# Substitutions in a minibinder against a Vagococcus carniphilus protein

Our target was the ADP ribosyltransferase domain-containing protein from Vagococcus carniphilus.

Target sequence: MEKYKQFKSVEEGREWGDRLYSNWSNKIKNKKYILFKICKKIDKKRDYDSPKDIINQYLGERYQHINSYLRFGKKDKNINVKYLAKIMSRQIANAPKLNENIIFYRYLDCNTLKNIETCRKDKPFIDKGFMSTSLTNIRSKPNEDNTCLLKIFADKGSQGAYTHLMGTETSPGNYEHYYEQEFTFQKGSKLYPLGKIYEIKITTPSDDDFTISVLDCHLTNR

Starting minibinder: MKKKNVTYIIEIEIEGEKYEFYFNQNGEPTMISVDNEEVAKFVLDVVEEAKKRGIKSPKELKELLEKEFPKRFPNIKNYKIDVEVLDLD

Modelled complex:
Amino acid sequence: MEKYKQFKSVEEGREWGDRLYSNWSNKIKNKKYILFKICKKIDKKRDYDSPKDIINQYLGERYQHINSYLRFGKKDKNINVKYLAKIMSRQIANAPKLNENIIFYRYLDCNTLKNIETCRKDKPFIDKGFMSTSLTNIRSKPNEDNTCLLKIFADKGSQGAYTHLMGTETSPGNYEHYYEQEFTFQKGSKLYPLGKIYEIKITTPSDDDFTISVLDCHLTNR
Amino acid sequence: MKKKNVTYIIEIEIEGEKYEFYFNQNGEPTMISVDNEEVAKFVLDVVEEAKKRGIKSPKELKELLEKEFPKRFPNIKNYKIDVEVLDLD
């Protein structure tokens, strides 16, 4: 029976992500490109000098535009989301595959959680977008719109990248970025429910208690 | 008729290292890796030749790259070439 690693601390997750993905992130950051001004035609508000900038913008504002296109077909006349999605997908595909079975965490809206729960083995839930997750479930609280938790069991060989390394780097003093530990799965990942929705209690560092709904799911994207 | 808005994506992998080269529908470069300048020059030369021949299909462009690569780099044995076209419209 296969076991899945659950990182015991933020530090353990960071050590794993740094070890496996640092070469990937450094290559992207250090690759040299010659660009032409055609990039203004791709996005009227942002300049892109290299794939690094596209990943940075995904981690910032552009994830909304990219994922709305991928999930719902929404285009934008000021942003060529097809181009951005393609380059983002290529960079993730070039990342090391997971080296072991690992558990990831994603807060999402509870209607989506229920939709995943009702899927069958022959008709899984397909996330056509890039799926952002965290290496650990360390939260002071869920955000306003994403109050349910998806616990993702991902197999060795899964496509994804520790995109935390591509964002604005953080010290422990930048608490939010330090604990996000973003890991992004390739677009088009499939989710299979591993049981029923259950509830857990979360106690924040500020001693607030709240109950959240959780679904365990298996992820495939090979 | 309308001219298609496309991006050609050429990837060359040599000894596990990948190099990427992007061109628009007119064969003009848009984003060119220069980490290996000799390979970058090779790709630019072949794309210019493909333009002169009127080659537009990714299959034909891949075939031309594969034909010309060993002529330019006879000592490189472990390589892979891929060509993809993305419709931007």

Every structure and every change in binding here was computed, not measured.

## E11K

We began on the binder's first strand, where E11 formed a salt bridge with R90 on a target helix. The predicted verdict on E11K was greatly reduced binding. The candidate had no reliable pose, so we could not read its contacts, but a positive lysine would probably repel the arginine that glutamate had attracted.

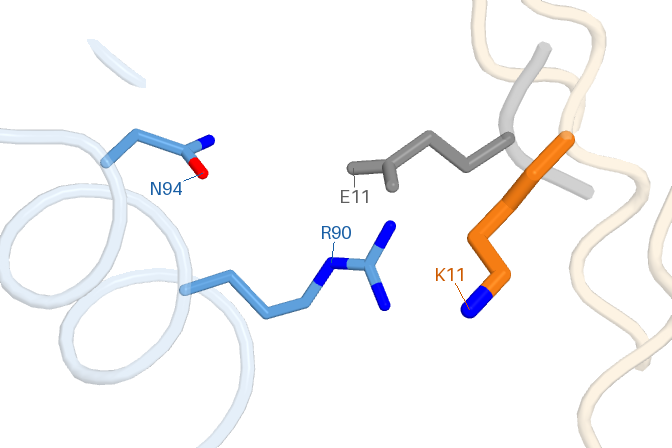
E11K near target R90 and N94, with the old side chain in gray, the new one in orange and target residues in blue. In every panel, a dashed line is a polar contact in that particular model; the text goes by what most predictions agree on, which may be fewer bonds.

## E84D

On the binder's fourth strand, E84 made salt bridges with target K86 and R90. When E84D was introduced into the best design so far, predicted binding weakened. Again, no trustworthy pose emerged. Aspartate keeps the charge but is one carbon shorter, so reach may have mattered here.

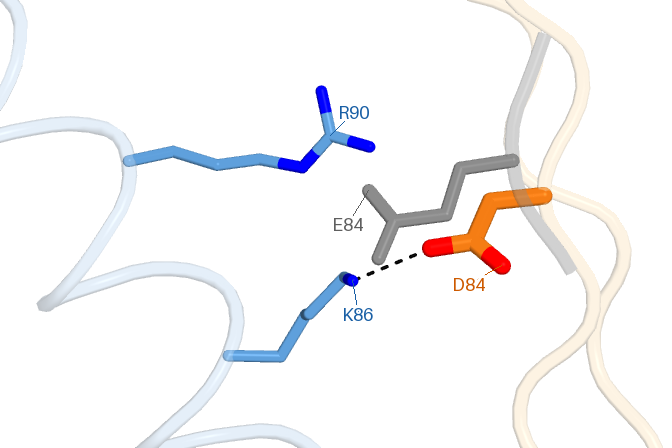
E84D with target K86 and R90.

## V34E

Now consider V34E, in a binder loop. The valine shared a backbone hydrogen bond with target K32 and lay against K32, Y33 and I34. Predicted affinity was lowered. Glutamate kept the backbone bond but lost target Y33. Elsewhere, binder D82 gained a salt bridge to target R90, while binder I9 left target K86 and R90. A charge may have been a poor fit for this partly hydrophobic patch.

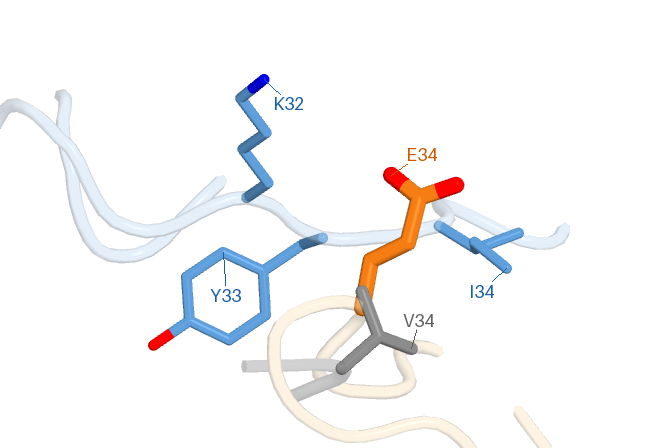
V34E with target K32, Y33 and I34.

## D35T

Next door, binder D35 rested on target K31 and hydrogen-bonded to the backbone of target K32. Predicted engagement of the target by the D35T candidate persisted essentially unchanged, and we kept aspartate. Threonine preserved the hydrogen bond without touching K31, which suggested that the negative charge was dispensable here.

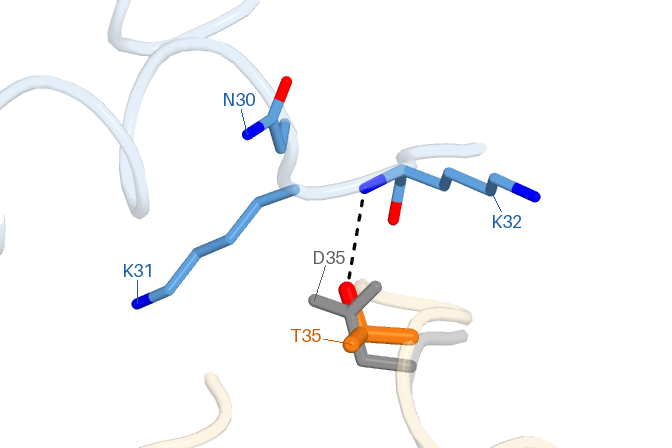
D35T with target N30, K31 and K32.

## T7I

Back on the first strand, binder T7 only grazed target Y83. Introducing T7I raised predicted binding, and this candidate became the best design so far. The isoleucine itself made no lasting contact with the target, but binder Y22 and L86 now settled against Y83. The benefit may have been indirect, with a hydrophobic, strand-favoring residue helping to organize its neighbors.

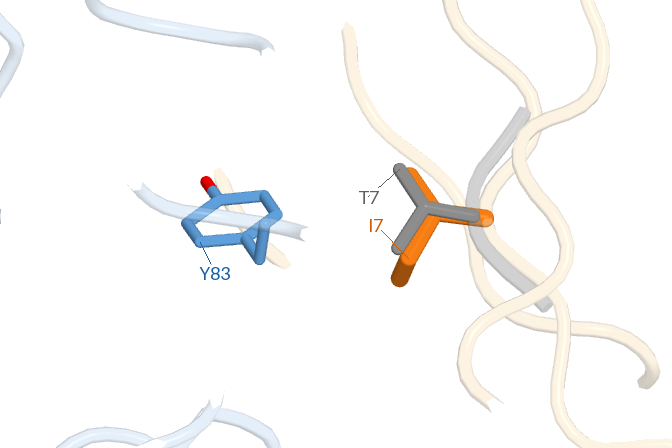
T7I with target Y83.

## E84V

With I7 in place, we returned to binder E84 and its salt bridges to target K86 and R90. The computed verdict on E84V was sharply reduced binding. Valine merely brushed R90, and the salt bridge from binder E17 to target K27 and the hydrogen bond from binder K18 to target N94 also disappeared. Losing the acid probably loosened the wider interface.

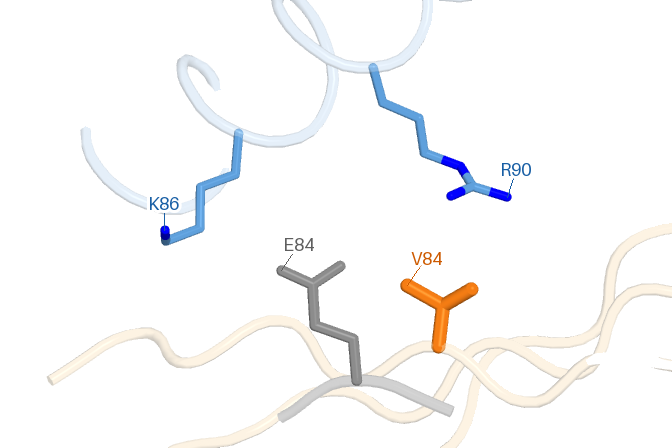
E84V with target K86 and R90.

## E11D

Binder E11 still formed its salt bridge with target R90. When E11D was introduced, predicted binding improved, and we carried D11 forward alongside I7. Aspartate kept the salt bridge, while binder E20 gained a hydrogen bond and packing with target Y33, and binder L86 reached target K82. Perhaps the shorter acid let the surfaces fit more closely. Notice that the same shortening had been unfavorable at binder position 84.

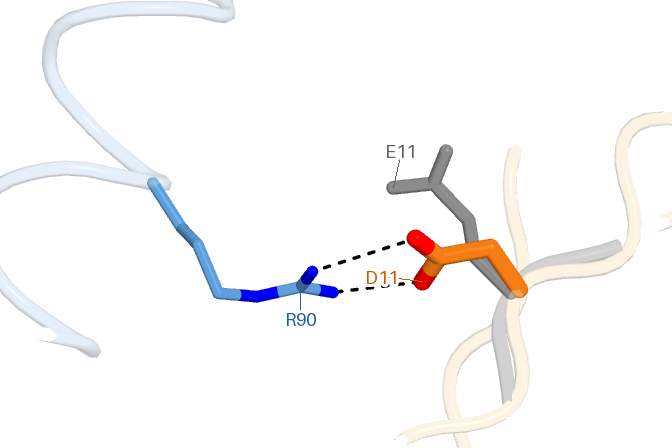
E11D with target R90.

## D11Y

Consider D11Y, which replaced the binder aspartate paired with target R90. Relative to the best design so far, predicted affinity fell steeply. Tyrosine lay against R90, but the salt bridge was gone, binder I9 lost R90, and binder E20 let go of target Y33. An aromatic ring can stack on arginine, yet here that seemed a poor replacement for an opposite charge.

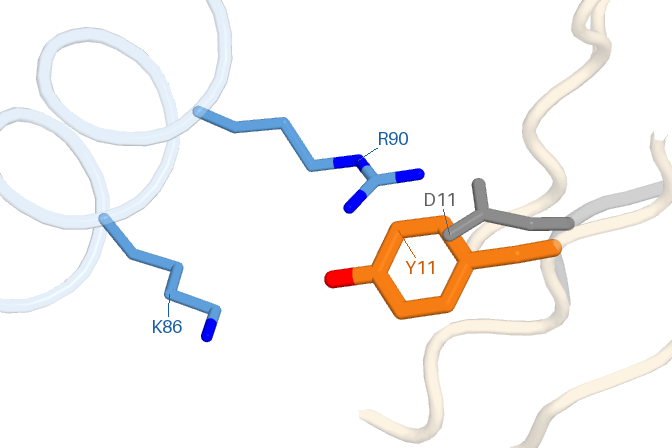
D11Y with target K86 and R90.

## E84K

E84K reversed the charge of the binder glutamate that bridged target K86 and R90. Modelled engagement of the target waned dramatically. The lysine put a positive charge close to R90, making repulsion a likely contributor. With aspartate and valine also unfavorable, this position appeared to need both the charge and the length of glutamate.

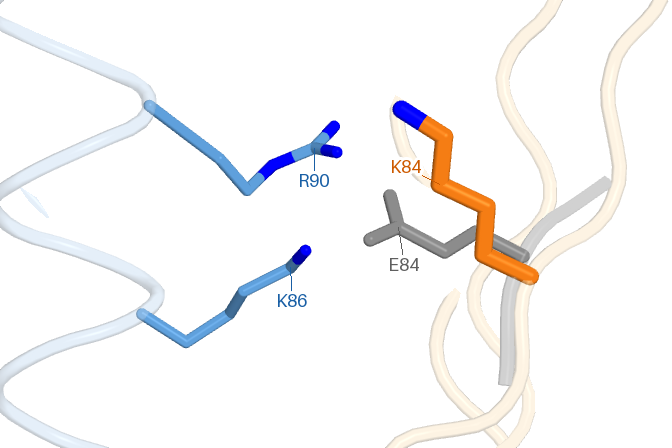
E84K with target K86 and R90.

## Y22L

On the second strand, binder Y22 contacted target Y83 and I87 and hydrogen-bonded to target R90. Introducing Y22L left predicted binding about the same, so tyrosine stayed. Leucine touched only Y83, and binder E84 lost its salt bridge to R90. The contacts did not explain why those losses cost so little.

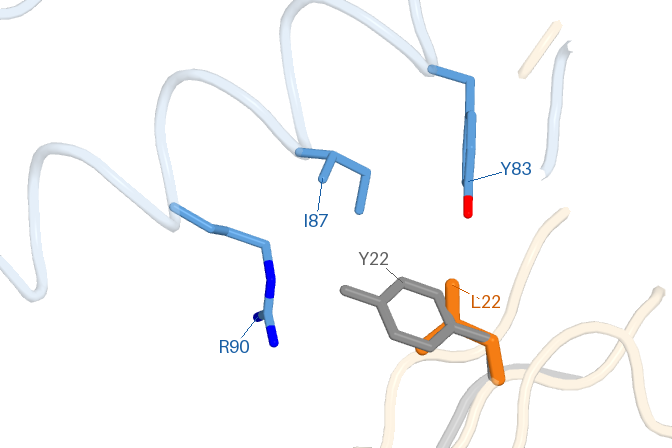
Y22L with target Y83, I87 and R90.

## L88A

Near the binder's C terminus, L88 nestled against target N80 and Y83, and its backbone hydrogen-bonded to N80. The predicted verdict on L88A was much weaker binding. Alanine held no stable contact with the target, although binder I7 now reached Y83. A methyl group was probably too small to anchor this end of the binder.

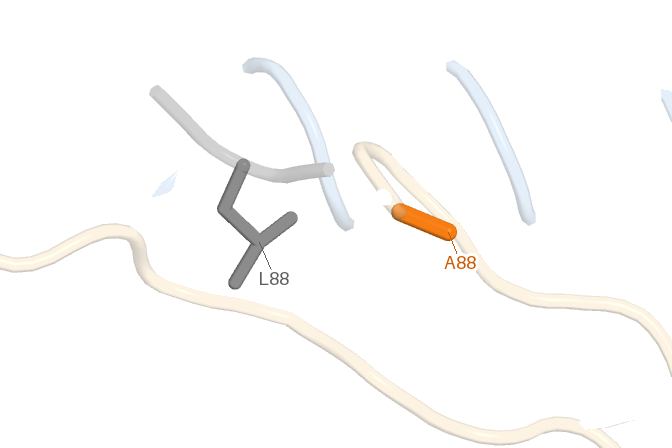
L88A, with the old binder laid onto the new pose and no target residue close enough to be drawn.

## S33V

On the third strand, binder S33 sat against target Y33. When S33V went into the best design so far, predicted binding weakened. Valine still touched that tyrosine, but neighboring binder V34 no longer did, and binder Y22 lost target Y83. The branched side chain may have disturbed the local fit without adding a useful interaction.

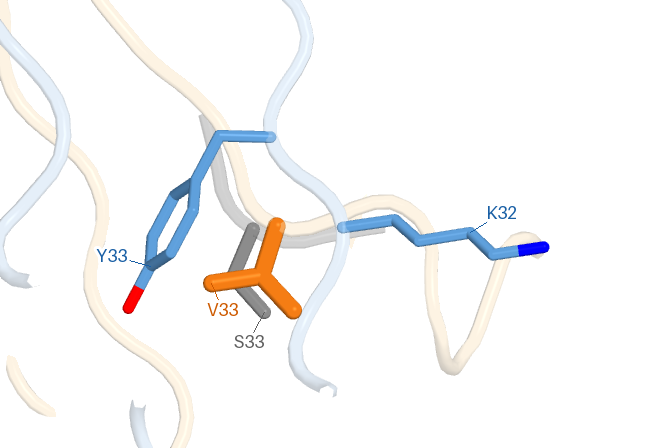
S33V with target K32 and Y33.

## M31Y

Consider M31Y, on the same strand, where the binder's methionine lay among target Y33, L35 and P51. Computed affinity was lowered. Tyrosine kept those partners and added target S50, but binder I9 lost target K86, and binder Y22 lost its hydrogen bond to target R90. The rigid ring may have shifted the binder where flexible methionine could adapt.

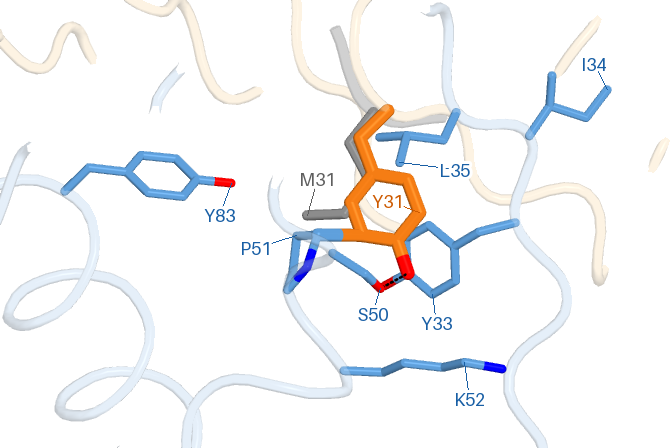
M31Y with target Y33, I34, L35, S50, P51, K52 and Y83.

## D11P

D11P put proline in place of the binder aspartate that formed a salt bridge with target R90. Predicted engagement of the target waned. Proline touched R90 but could not pair with its charge, and as with tyrosine here, binder I9 lost R90 and binder E20 lost target Y33. The missing acid was the likely common cause, though proline may also have strained the strand.

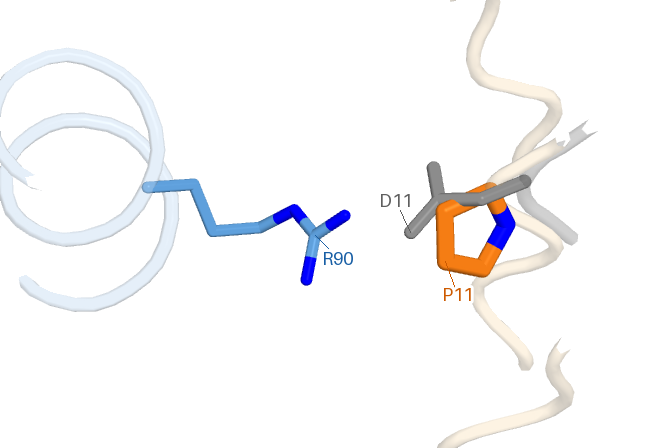
D11P with target R90.

## S33E

We came back to binder S33, resting on target Y33. Introducing S33E raised predicted binding, and this candidate, which also carried I7 and D11, became the best design so far. Glutamate stayed against Y33 and reached target K31, packing against it and forming a salt bridge. Binder V34 and Y22 lost the same contacts as with valine, so the new charge pair was the likely difference.

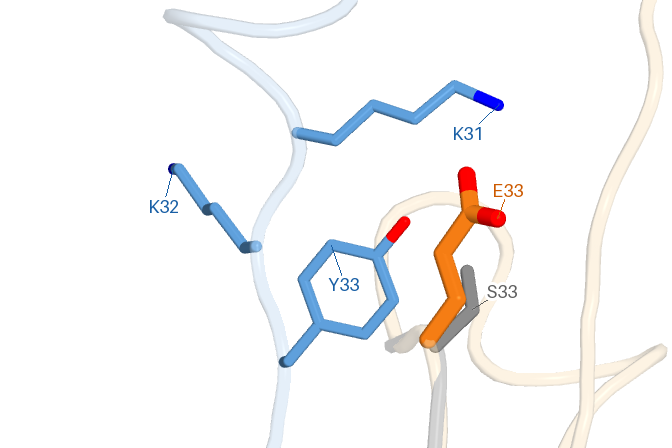
S33E with target K31, K32 and Y33.

## L88F

In that design, binder L88 leaned on target Y83. The predicted verdict on L88F was greatly reduced binding. Phenylalanine touched target N80 as well as Y83, but binder I7 lost Y83, and binder D89 lost its backbone hydrogen bond to target K82. The ring may have crowded its neighbors. Taken with alanine, this suggested a site suited to leucine's size and shape.

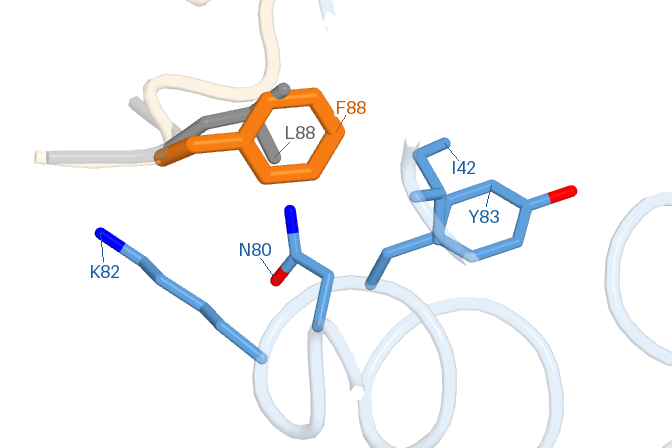
L88F with target I42, N80, K82 and Y83.

## What the predictions favor

The overall best design carried T7I, E11D and S33E. It was predicted to bind far better than the starting design, with a confidently modelled interface.

Final sequence: MKKKNVIYIIDIEIEGEKYEFYFNQNGEPTMIEVDNEEVAKFVLDVVEEAKKRGIKSPKELKELLEKEFPKRFPNIKNYKIDVEVLDLD

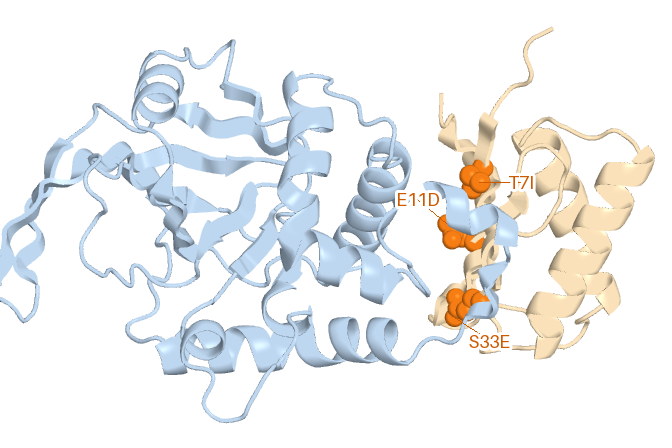
The whole final complex, with the target in pale blue, the binder in pale orange and the side chains that differ from the start as orange spheres.

So what did this target want from a binder? Above all, the predictions favored acids facing its helical K86 and R90: a short aspartate at binder position 11 and a longer glutamate at 84. Binder E20 also paired with R90, though it was never varied. Another glutamate, at binder position 33, was favored within reach of target K31.

In the model, the binder's third strand and the loop after it made backbone hydrogen bonds to target K32, I34 and F36. Along that edge, the predictions preferred flexible methionine at binder position 31 and hydrophobic valine at 34. Around target Y83, they favored leucine at binder position 88 and isoleucine at 7. Binder positions 22 and 35 were more forgiving, accepting leucine and threonine, respectively.

The things to avoid, by these predictions, were positive or uncharged replacements at binder positions 11 and 84, a shorter acid at 84, a ring at 31, valine at 33, an acid at 34, and a much smaller or bulkier side chain at 88.